Scientist: The target is a VRR-NUC domain-containing protein from a marine sediment metagenome: MVKGGNGSRKRKGDRFELAVVKDQERIGRWAAKLRQGGGEVVDIIAVERCGDGMCTLHSHVSHVFLIQAKVGGYMNPVERERLVMEAQAIAATPLMAWKDKGIQYKDIS

The starting binder is a nanobody: QLQLVESGGGLVQAGGSMRLSCAASRNSDIYLYGWHRQAPGKQRELVAKIRGLFAVYADSVKGRFTISRDNTKNTVYLQMNSLKVEDTAVYYCAAKTVLTPRTYWGQGTQVTVSS

Computed backbone of the complex, before any changes:
Amino acid sequence: MVKGGNGSRKRKGDRFELAVVKDQERIGRWAAKLRQGGGEVVDIIAVERCGDGMCTLHSHVSHVFLIQAKVGGYMNPVERERLVMEAQAIAATPLMAWKDKGIQYKDIS
Amino acid sequence: QLQLVESGGGLVQAGGSMRLSCAASRNSDIYLYGWHRQAPGKQRELVAKIRGLFAVYADSVKGRFTISRDNTKNTVYLQMNSLKVEDTAVYYCAAKTVLTPRTYWGQGTQVTVSS
């Protein structure tokens, strides 16, 4: 549900993005919010740190998640396609994050 | 909680083939599957992993083993060809989800390769 002006939605979105970064850090990932440039679909980048044997096969490269944070849980088809394409270009996993009794994530590949 | 159940292990002659399966329970956001193995007296080692469509293999199995997944069945497979005695081990399915930092493990299935 969208209430109030654009400023209210922007502030709610900014707070949610910060919450997603902190939740990714709680999970054990390095995470950062990316700069907004208009038209960009990646809000947050997160890097899985290799803490068990899953990262030892000829690869020292940690896995990358590209995350779009949508507090209301809606991503239009154009945004979805662009996030998937950006993730595919670097072999990352595209995630949508939304709020529903806590932070939820979906792999949208 | 996520459960992983391996099947398909057993006894096979050297040079033979075997396919392992690992069924994951419904309701998982699995982004990474792995097959590990542990031979007697040795540390558990990662044999293969798959993330989306990208698979990586240990040198000792490259060209002989293939990891694959069927998303409609929440199942990951390990096709093992040209089996050697040194492939004898307990094979474990592993998975990681987007929601937690932990790795989920199956209980393992024995693979024994006789000469």

How does it sit?

Colleague: Every structure and binding effect here is computed rather than measured, and numbering runs sequentially along each chain. In the binder's CDR3 loop, Lys96 forms a salt bridge with target Glu48, the Val98 backbone hydrogen-bonds to target Arg29, and Leu99 and Pro101 rest on target Tyr105 and Ile27. In CDR1, Tyr31 lies against target strand residues His63 and Phe65, while Leu32 meets Met54 in a target loop. CDR2 covers target Leu57, His63 and Ala91. Each round edits the template, meaning the best design so far.

Scientist: Suppose I say that K49I, in CDR2, impairs recognition of the target. True?

Colleague: Not true; predicted recognition stays steady. Lysine lies against target Leu57, whereas isoleucine only brushes target Met54 and Cys55. Binder Thr103 picks up contact with that methionine, which may compensate. Lys49 stays.

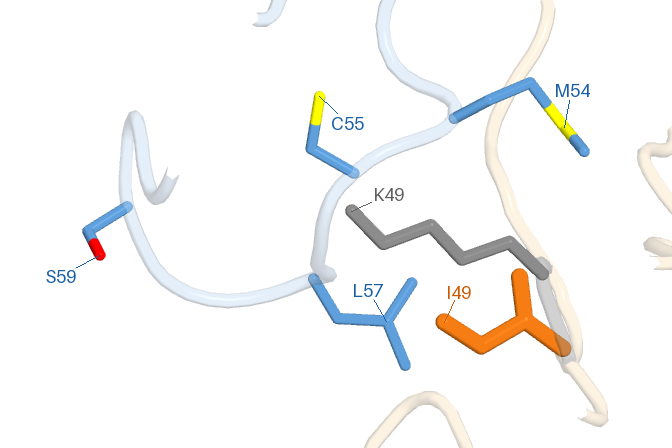
K49I, with the old side chain in gray, the new one in orange, and target Met54, Cys55 and Leu57 in blue. Here and below, any dashes link polar atoms that lie close in one sampled model; the description keeps to bonds found in a majority of the models.

Scientist: Describe how the CDR3 variant T100F binds compared with the template.

Colleague: It is predicted to bind just as the template does. Threonine grazes target Ile27, and the larger ring finds no lasting partner, so the edit is dropped.

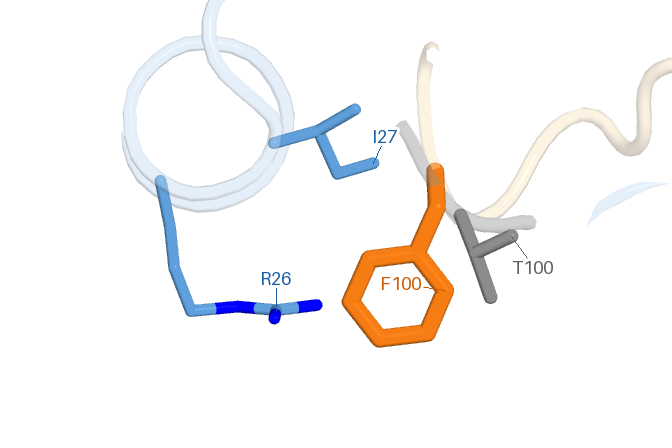
T100F beside target Arg26 and Ile27.

Scientist: Quick check on P101F, next door: gain, loss, or wash?

Colleague: A predicted wash. The binder exchanges proline's contact with target Ile27 for phenylalanine's with target Glu48, apparently an even trade. Proline remains.

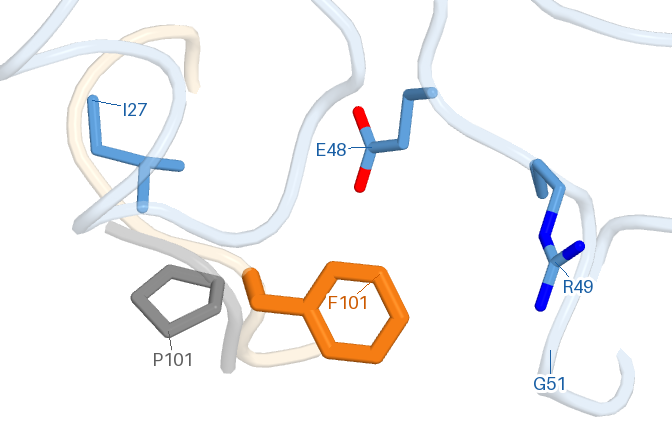
P101F with target Ile27, Glu48, Arg49 and Gly51.

Scientist: Is G34R in CDR1, together with V98P in CDR3, better, worse, or the same for binding?

Colleague: Far worse, by prediction, and neither is kept. In the template, Gly34 skims target Met54, while Val98 bonds to target Arg29 and rests on target Leu95. The variant has no reliable modelled placement. Proline lacks a backbone NH and could distort CDR3, and arginine could crowd the space around position 34, but this round cannot separate them.

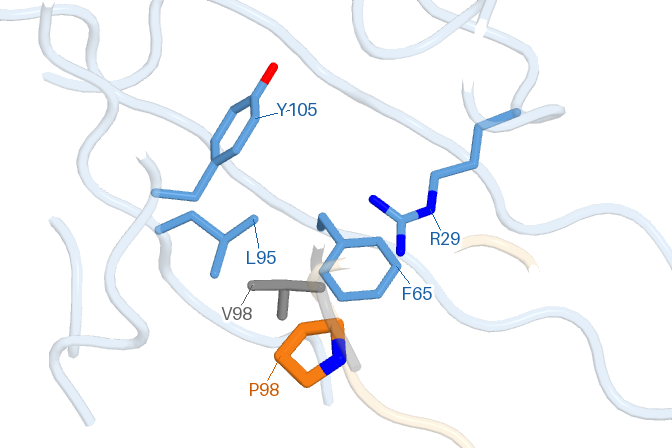
V98P with target Arg29, Phe65, Leu95 and Tyr105.

Scientist: Does binding rise after L99Y in CDR3?

Colleague: Yes, predicted binding rises. Like leucine, tyrosine lies against target Tyr105, but it also hydrogen-bonds to that residue's backbone. A ring carrying a hydroxyl probably suits a strand that offers both a packing surface and a polar backbone group. L99Y enters the template.

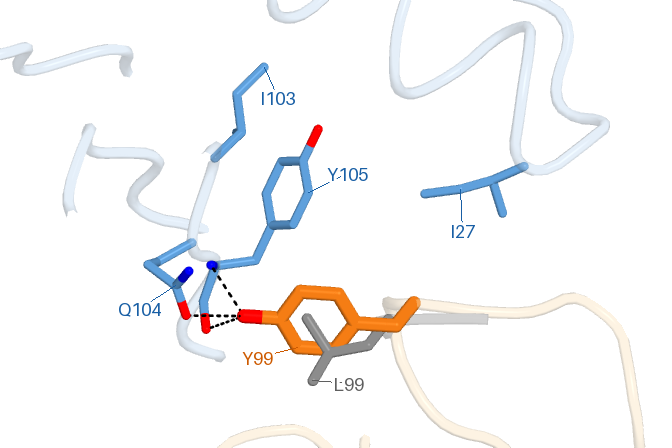
L99Y with target Ile103, Gln104 and Tyr105.

Scientist: A58V, in CDR2, would impair recognition. True?

Colleague: Not true; modelled recognition holds steady. Alanine hardly reaches target Leu57, and valine makes no consistent contact, so the extra carbons seem to have nothing to cover. Alanine stays.

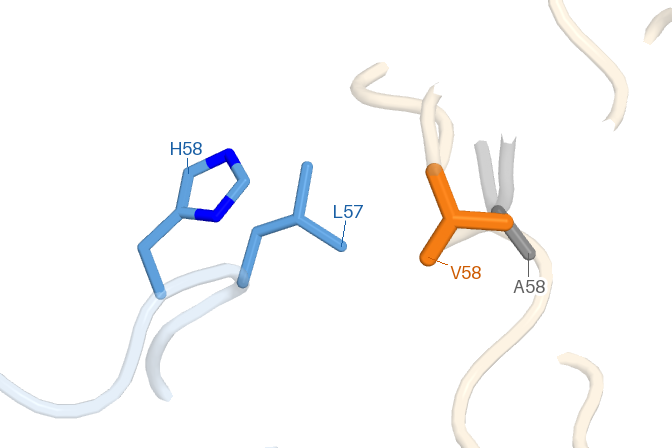
A58V near target Leu57 and His58.

Scientist: How does the neighbouring Y57S variant compare with the template?

Colleague: It is expected to bind about equally and is not adopted. Tyrosine only skims target Leu57, as serine does target Leu57 and His58, so the ring seems to contribute little. Binder Lys49 gains a hydrogen bond to the backbone of target Cys55, without evident benefit.

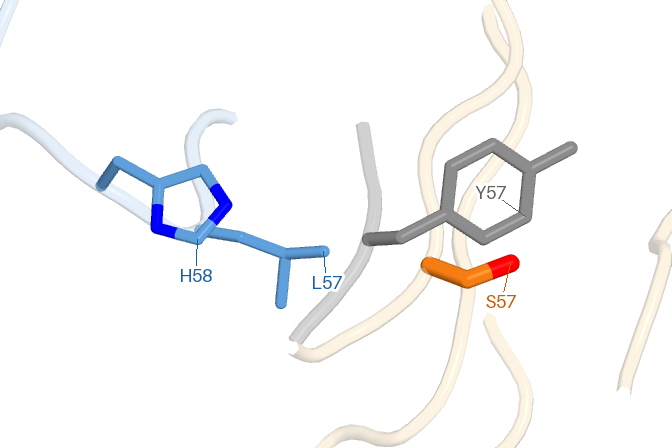
Y57S near target Leu57 and His58.

Scientist: Back in CDR3, is T100D a gain, a loss, or a wash?

Colleague: A computed wash. In this template, Thr100 lightly touches target Ile27, Arg29 and Glu48. Aspartate keeps only the faint Ile27 contact and forms no salt bridge with the arginine, so its charge goes unused.

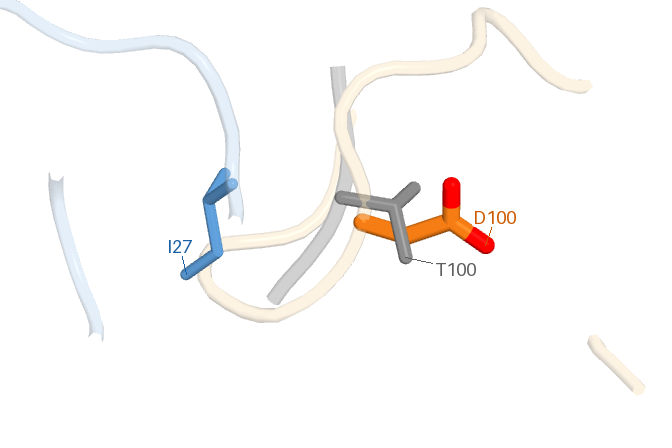
T100D beside target Ile27.

Scientist: And is T100I better, worse, or the same?

Colleague: The same, as predicted binding goes. Isoleucine also just grazes target Ile27. Aromatic, acidic and aliphatic replacements all tie with threonine, suggesting that this side chain matters little to the interface. Thr100 stays.

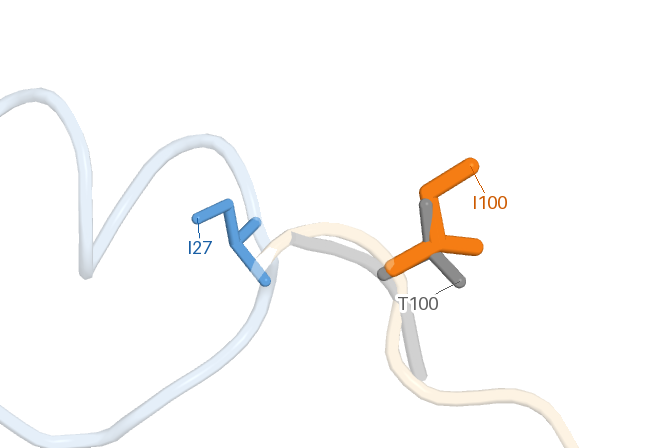
T100I beside target Ile27.

Scientist: Determine whether binding rises after R51M in CDR2.

Colleague: Yes, it rises in the prediction. Arginine lies against target His63 and hydrogen-bonds to both it and the backbone of target Ala91. Methionine gives up those bonds but keeps the packing, and binder Leu32 now reaches the histidine too. Perhaps the bonds do not repay the cost of pulling a charged group out of water. R51M is carried forward.

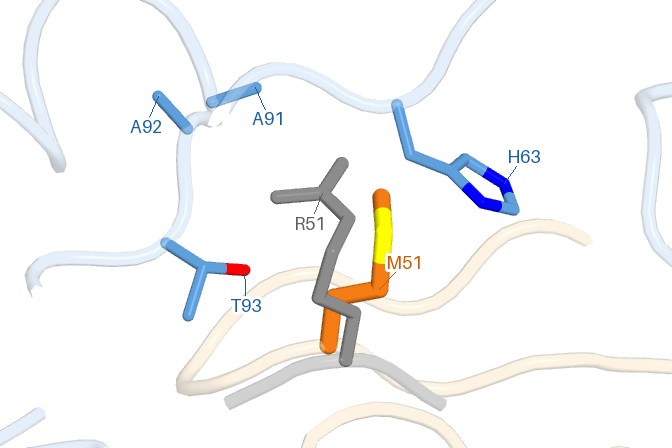
R51M with target His63, Ala91, Ala92 and Thr93.

Scientist: K49G would impair recognition. True?

Colleague: True, predicted recognition is severely impaired. Lys49 now hydrogen-bonds to target His63 and the backbone of target Met54, and with glycine the binder cannot be placed with confidence. Since isoleucine is tolerated in the starting design, charge may not be the issue. Removing the side chain altogether could leave a gap or loosen the start of CDR2. Lysine stays.

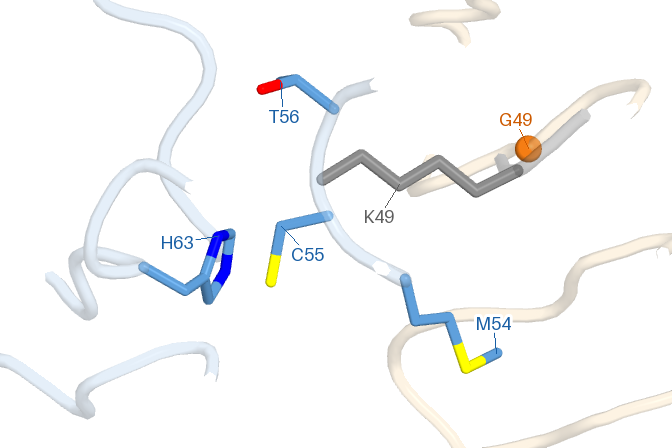
K49G with target Met54, Cys55, Thr56 and His63.

Scientist: Describe how P101T binds relative to the template.

Colleague: It is predicted to bind more tightly and becomes the template. Threonine retains proline's contact with Ile27, on a target helix, and adds target Gly28 and Glu48. The backbone of binder Thr100 gains a hydrogen bond to target Arg29, though binder Lys96 loses a salt bridge with target Asp52. Phenylalanine also removes proline's constraint, without benefit, so threonine's compact fit probably matters.

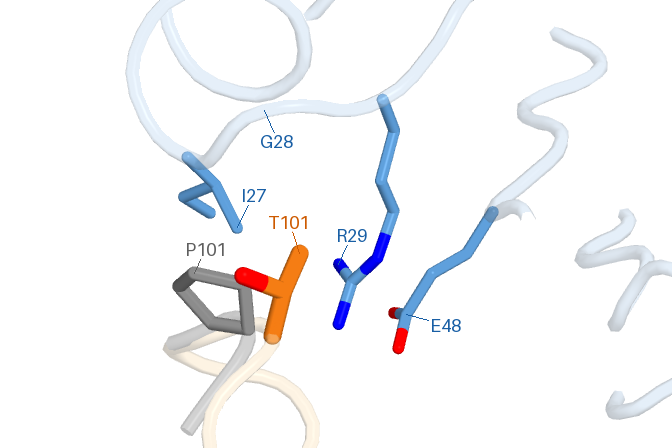
P101T with target Ile27, Gly28, Arg29 and Glu48.

Scientist: M51W plus F54M, both in CDR2: gain, loss, or wash?

Colleague: A predicted gain, and both are kept. Tryptophan preserves the contact with target His63, extends onto target Ala91 and hydrogen-bonds to its backbone. At binder position 54, methionine retains phenylalanine's contact with target Ala91 but loses target Gln88, while binder Leu32 leaves the histidine. Tryptophan may help by donating a hydrogen bond without arginine's charge, but neither edit can be credited alone.

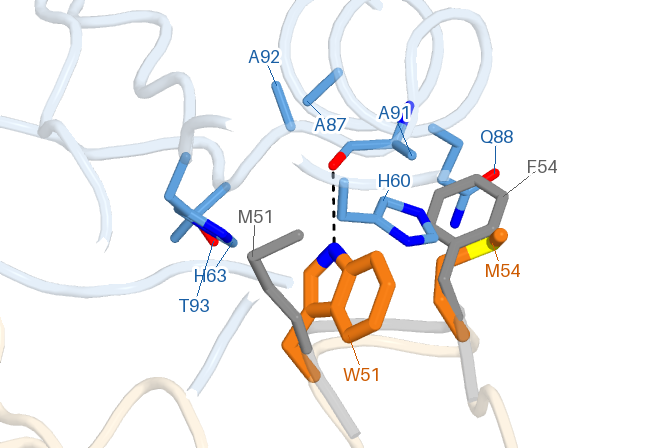
M51W and F54M with target His63, Gln88 and Ala91.

Scientist: Is Y31I, in CDR1, better, worse, or the same?

Colleague: Worse for predicted binding, so tyrosine stays. Isoleucine still meets target His63 and Phe65 and adds target Thr93, while binder Leu53 gains target Gln88 and Ser109. These contacts do not explain the loss, although a flat ring may cover those target rings better than a branched chain does.

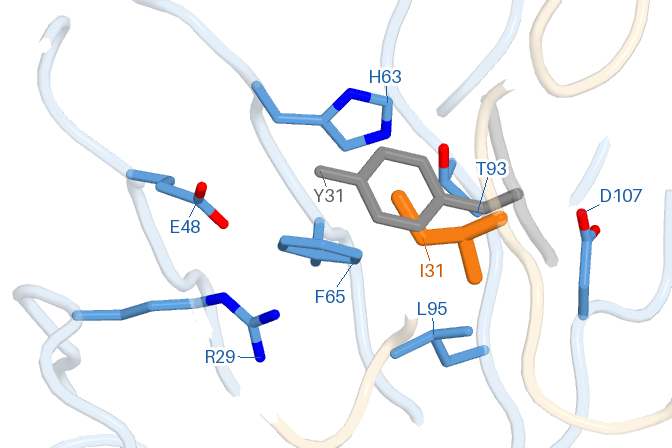
Y31I with target His63, Phe65 and Thr93.

Scientist: Does binding rise after G34I with V98L?

Colleague: No, computed binding stays flat, and neither is kept. Ile34 loses glycine's faint touch on target Met54. Leu98 preserves valine's backbone bond to target Arg29 and its packing against target Leu95 and Tyr105, adding target Lys106. Binder Leu32 and Lys96 lose target Met54, which binder Trp105 picks up, and Lys96 settles against target Glu48. These shifts may cancel out.

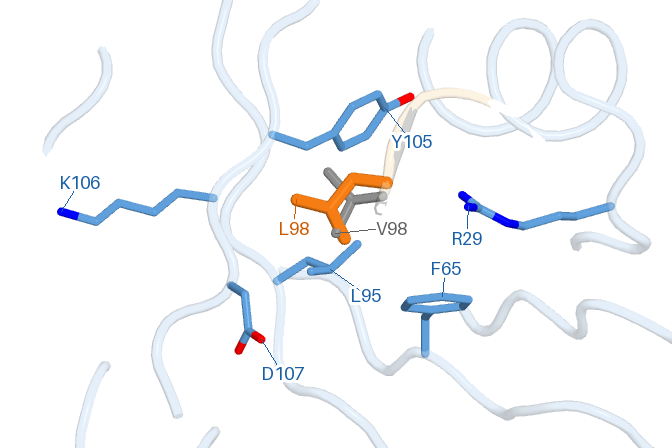
V98L with target Arg29, Leu95, Tyr105 and Lys106.

Scientist: D29H, in CDR1, would impair recognition. True?

Colleague: Not true; recognition is expected to stay steady. Aspartate has no stable partner on the target, and histidine merely brushes target Tyr105. The position looks peripheral, and the template is unchanged.

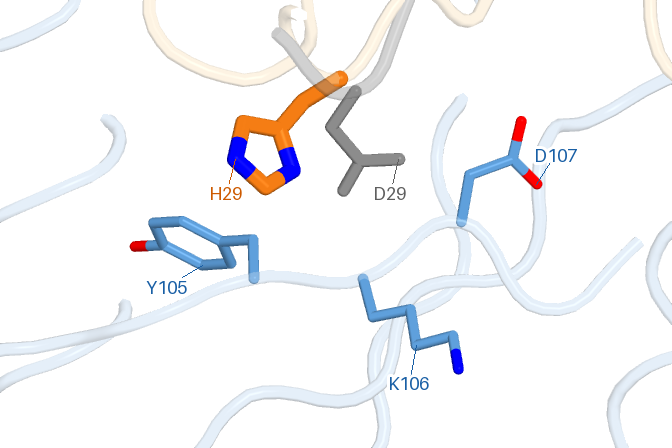
D29H near target Tyr105, Lys106 and Asp107.

Scientist: How does V56T, in CDR2, bind compared with the template?

Colleague: Just as well, by prediction. Valine by now scarcely reaches target Leu57, so little seems lost when the similarly shaped but polar threonine makes no lasting contact. Valine remains.

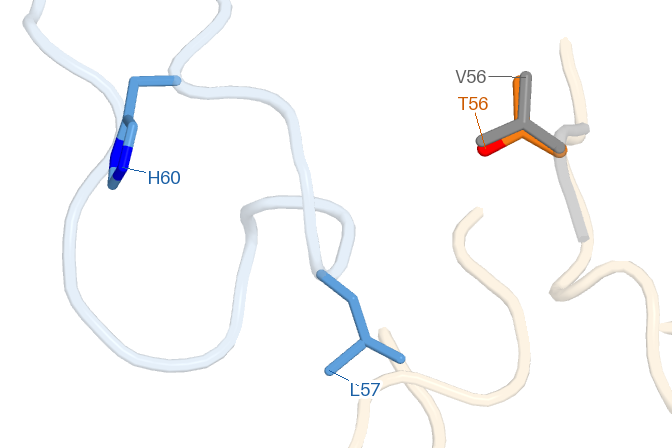
V56T near target Leu57 and His60.

Scientist: Quick check on Y31W: gain, loss, or wash?

Colleague: A modelled wash, so tyrosine stays. Tryptophan keeps target His63 and Phe65 and adds target Thr93 and Asp107, but binder Trp51 loses its packing against target His63 and Ala91. This fits a preference for a ring at position 31, with the larger one perhaps gaining ground at Trp51's expense.

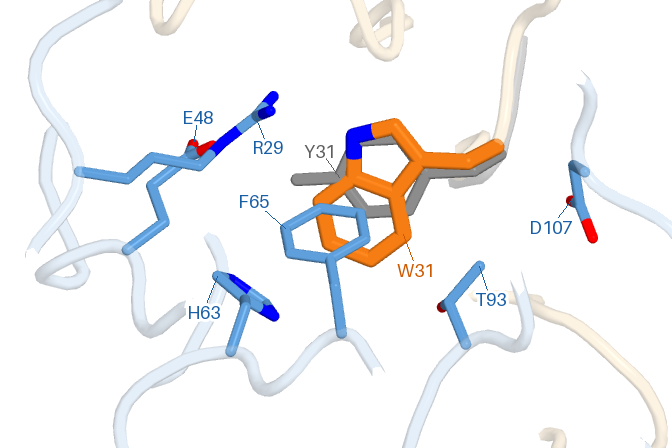
Y31W with target His63, Phe65, Thr93 and Asp107.

Scientist: Which design is best overall?

Colleague: The one carrying R51W, F54M, L99Y and P101T relative to the start. It is predicted to bind far better than the starting design, with a confidently modelled interface. Its sequence is: QLQLVESGGGLVQAGGSMRLSCAASRNSDIYLYGWHRQAPGKQRELVAKIWGLMAVYADSVKGRFTISRDNTKNTVYLQMNSLKVEDTAVYYCAAKTVYTTRTYWGQGTQVTVSS

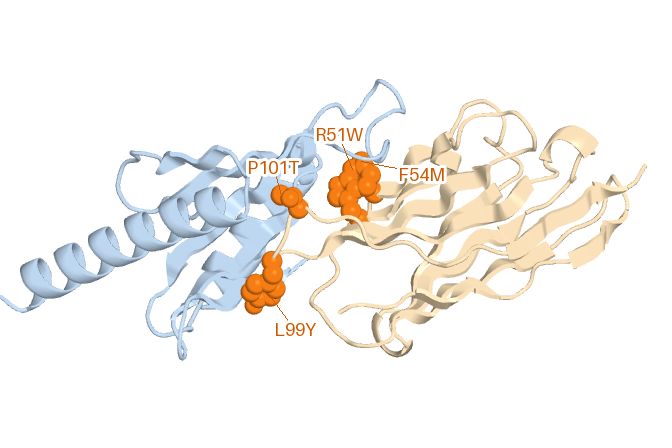
The whole final complex, with the target in pale blue, the binder in pale orange, and side chains that differ from the start as orange spheres.

Scientist: What does this target want from a binder?

Colleague: The predictions favor close packing combined with backbone hydrogen bonds. In CDR3, that means an aliphatic residue at 98 against target Leu95, tyrosine at 99 against target Tyr105, and compact threonine at 101 between target Ile27 and Glu48. The binder backbone at 98 and 100 holds target Arg29, while binder Lys96 and Thr103 pair with target Glu48 and Asp52.

Elsewhere, they favor an aromatic residue at binder position 31 over target His63 and Phe65, and a sizeable uncharged one at 51, best as tryptophan alongside methionine at 54. The target's own Met54 nestles among binder Leu32, Ala94 and Lys96 and framework residues His36 and Leu46, with binder Lys49 bonding to its backbone.

They argue against glycine at 49, isoleucine at 31, and arginine at 34 combined with proline at 98. The side chains tried at binder positions 29, 56, 57, 58 and 100 hardly reach the target and offer no predicted advantage.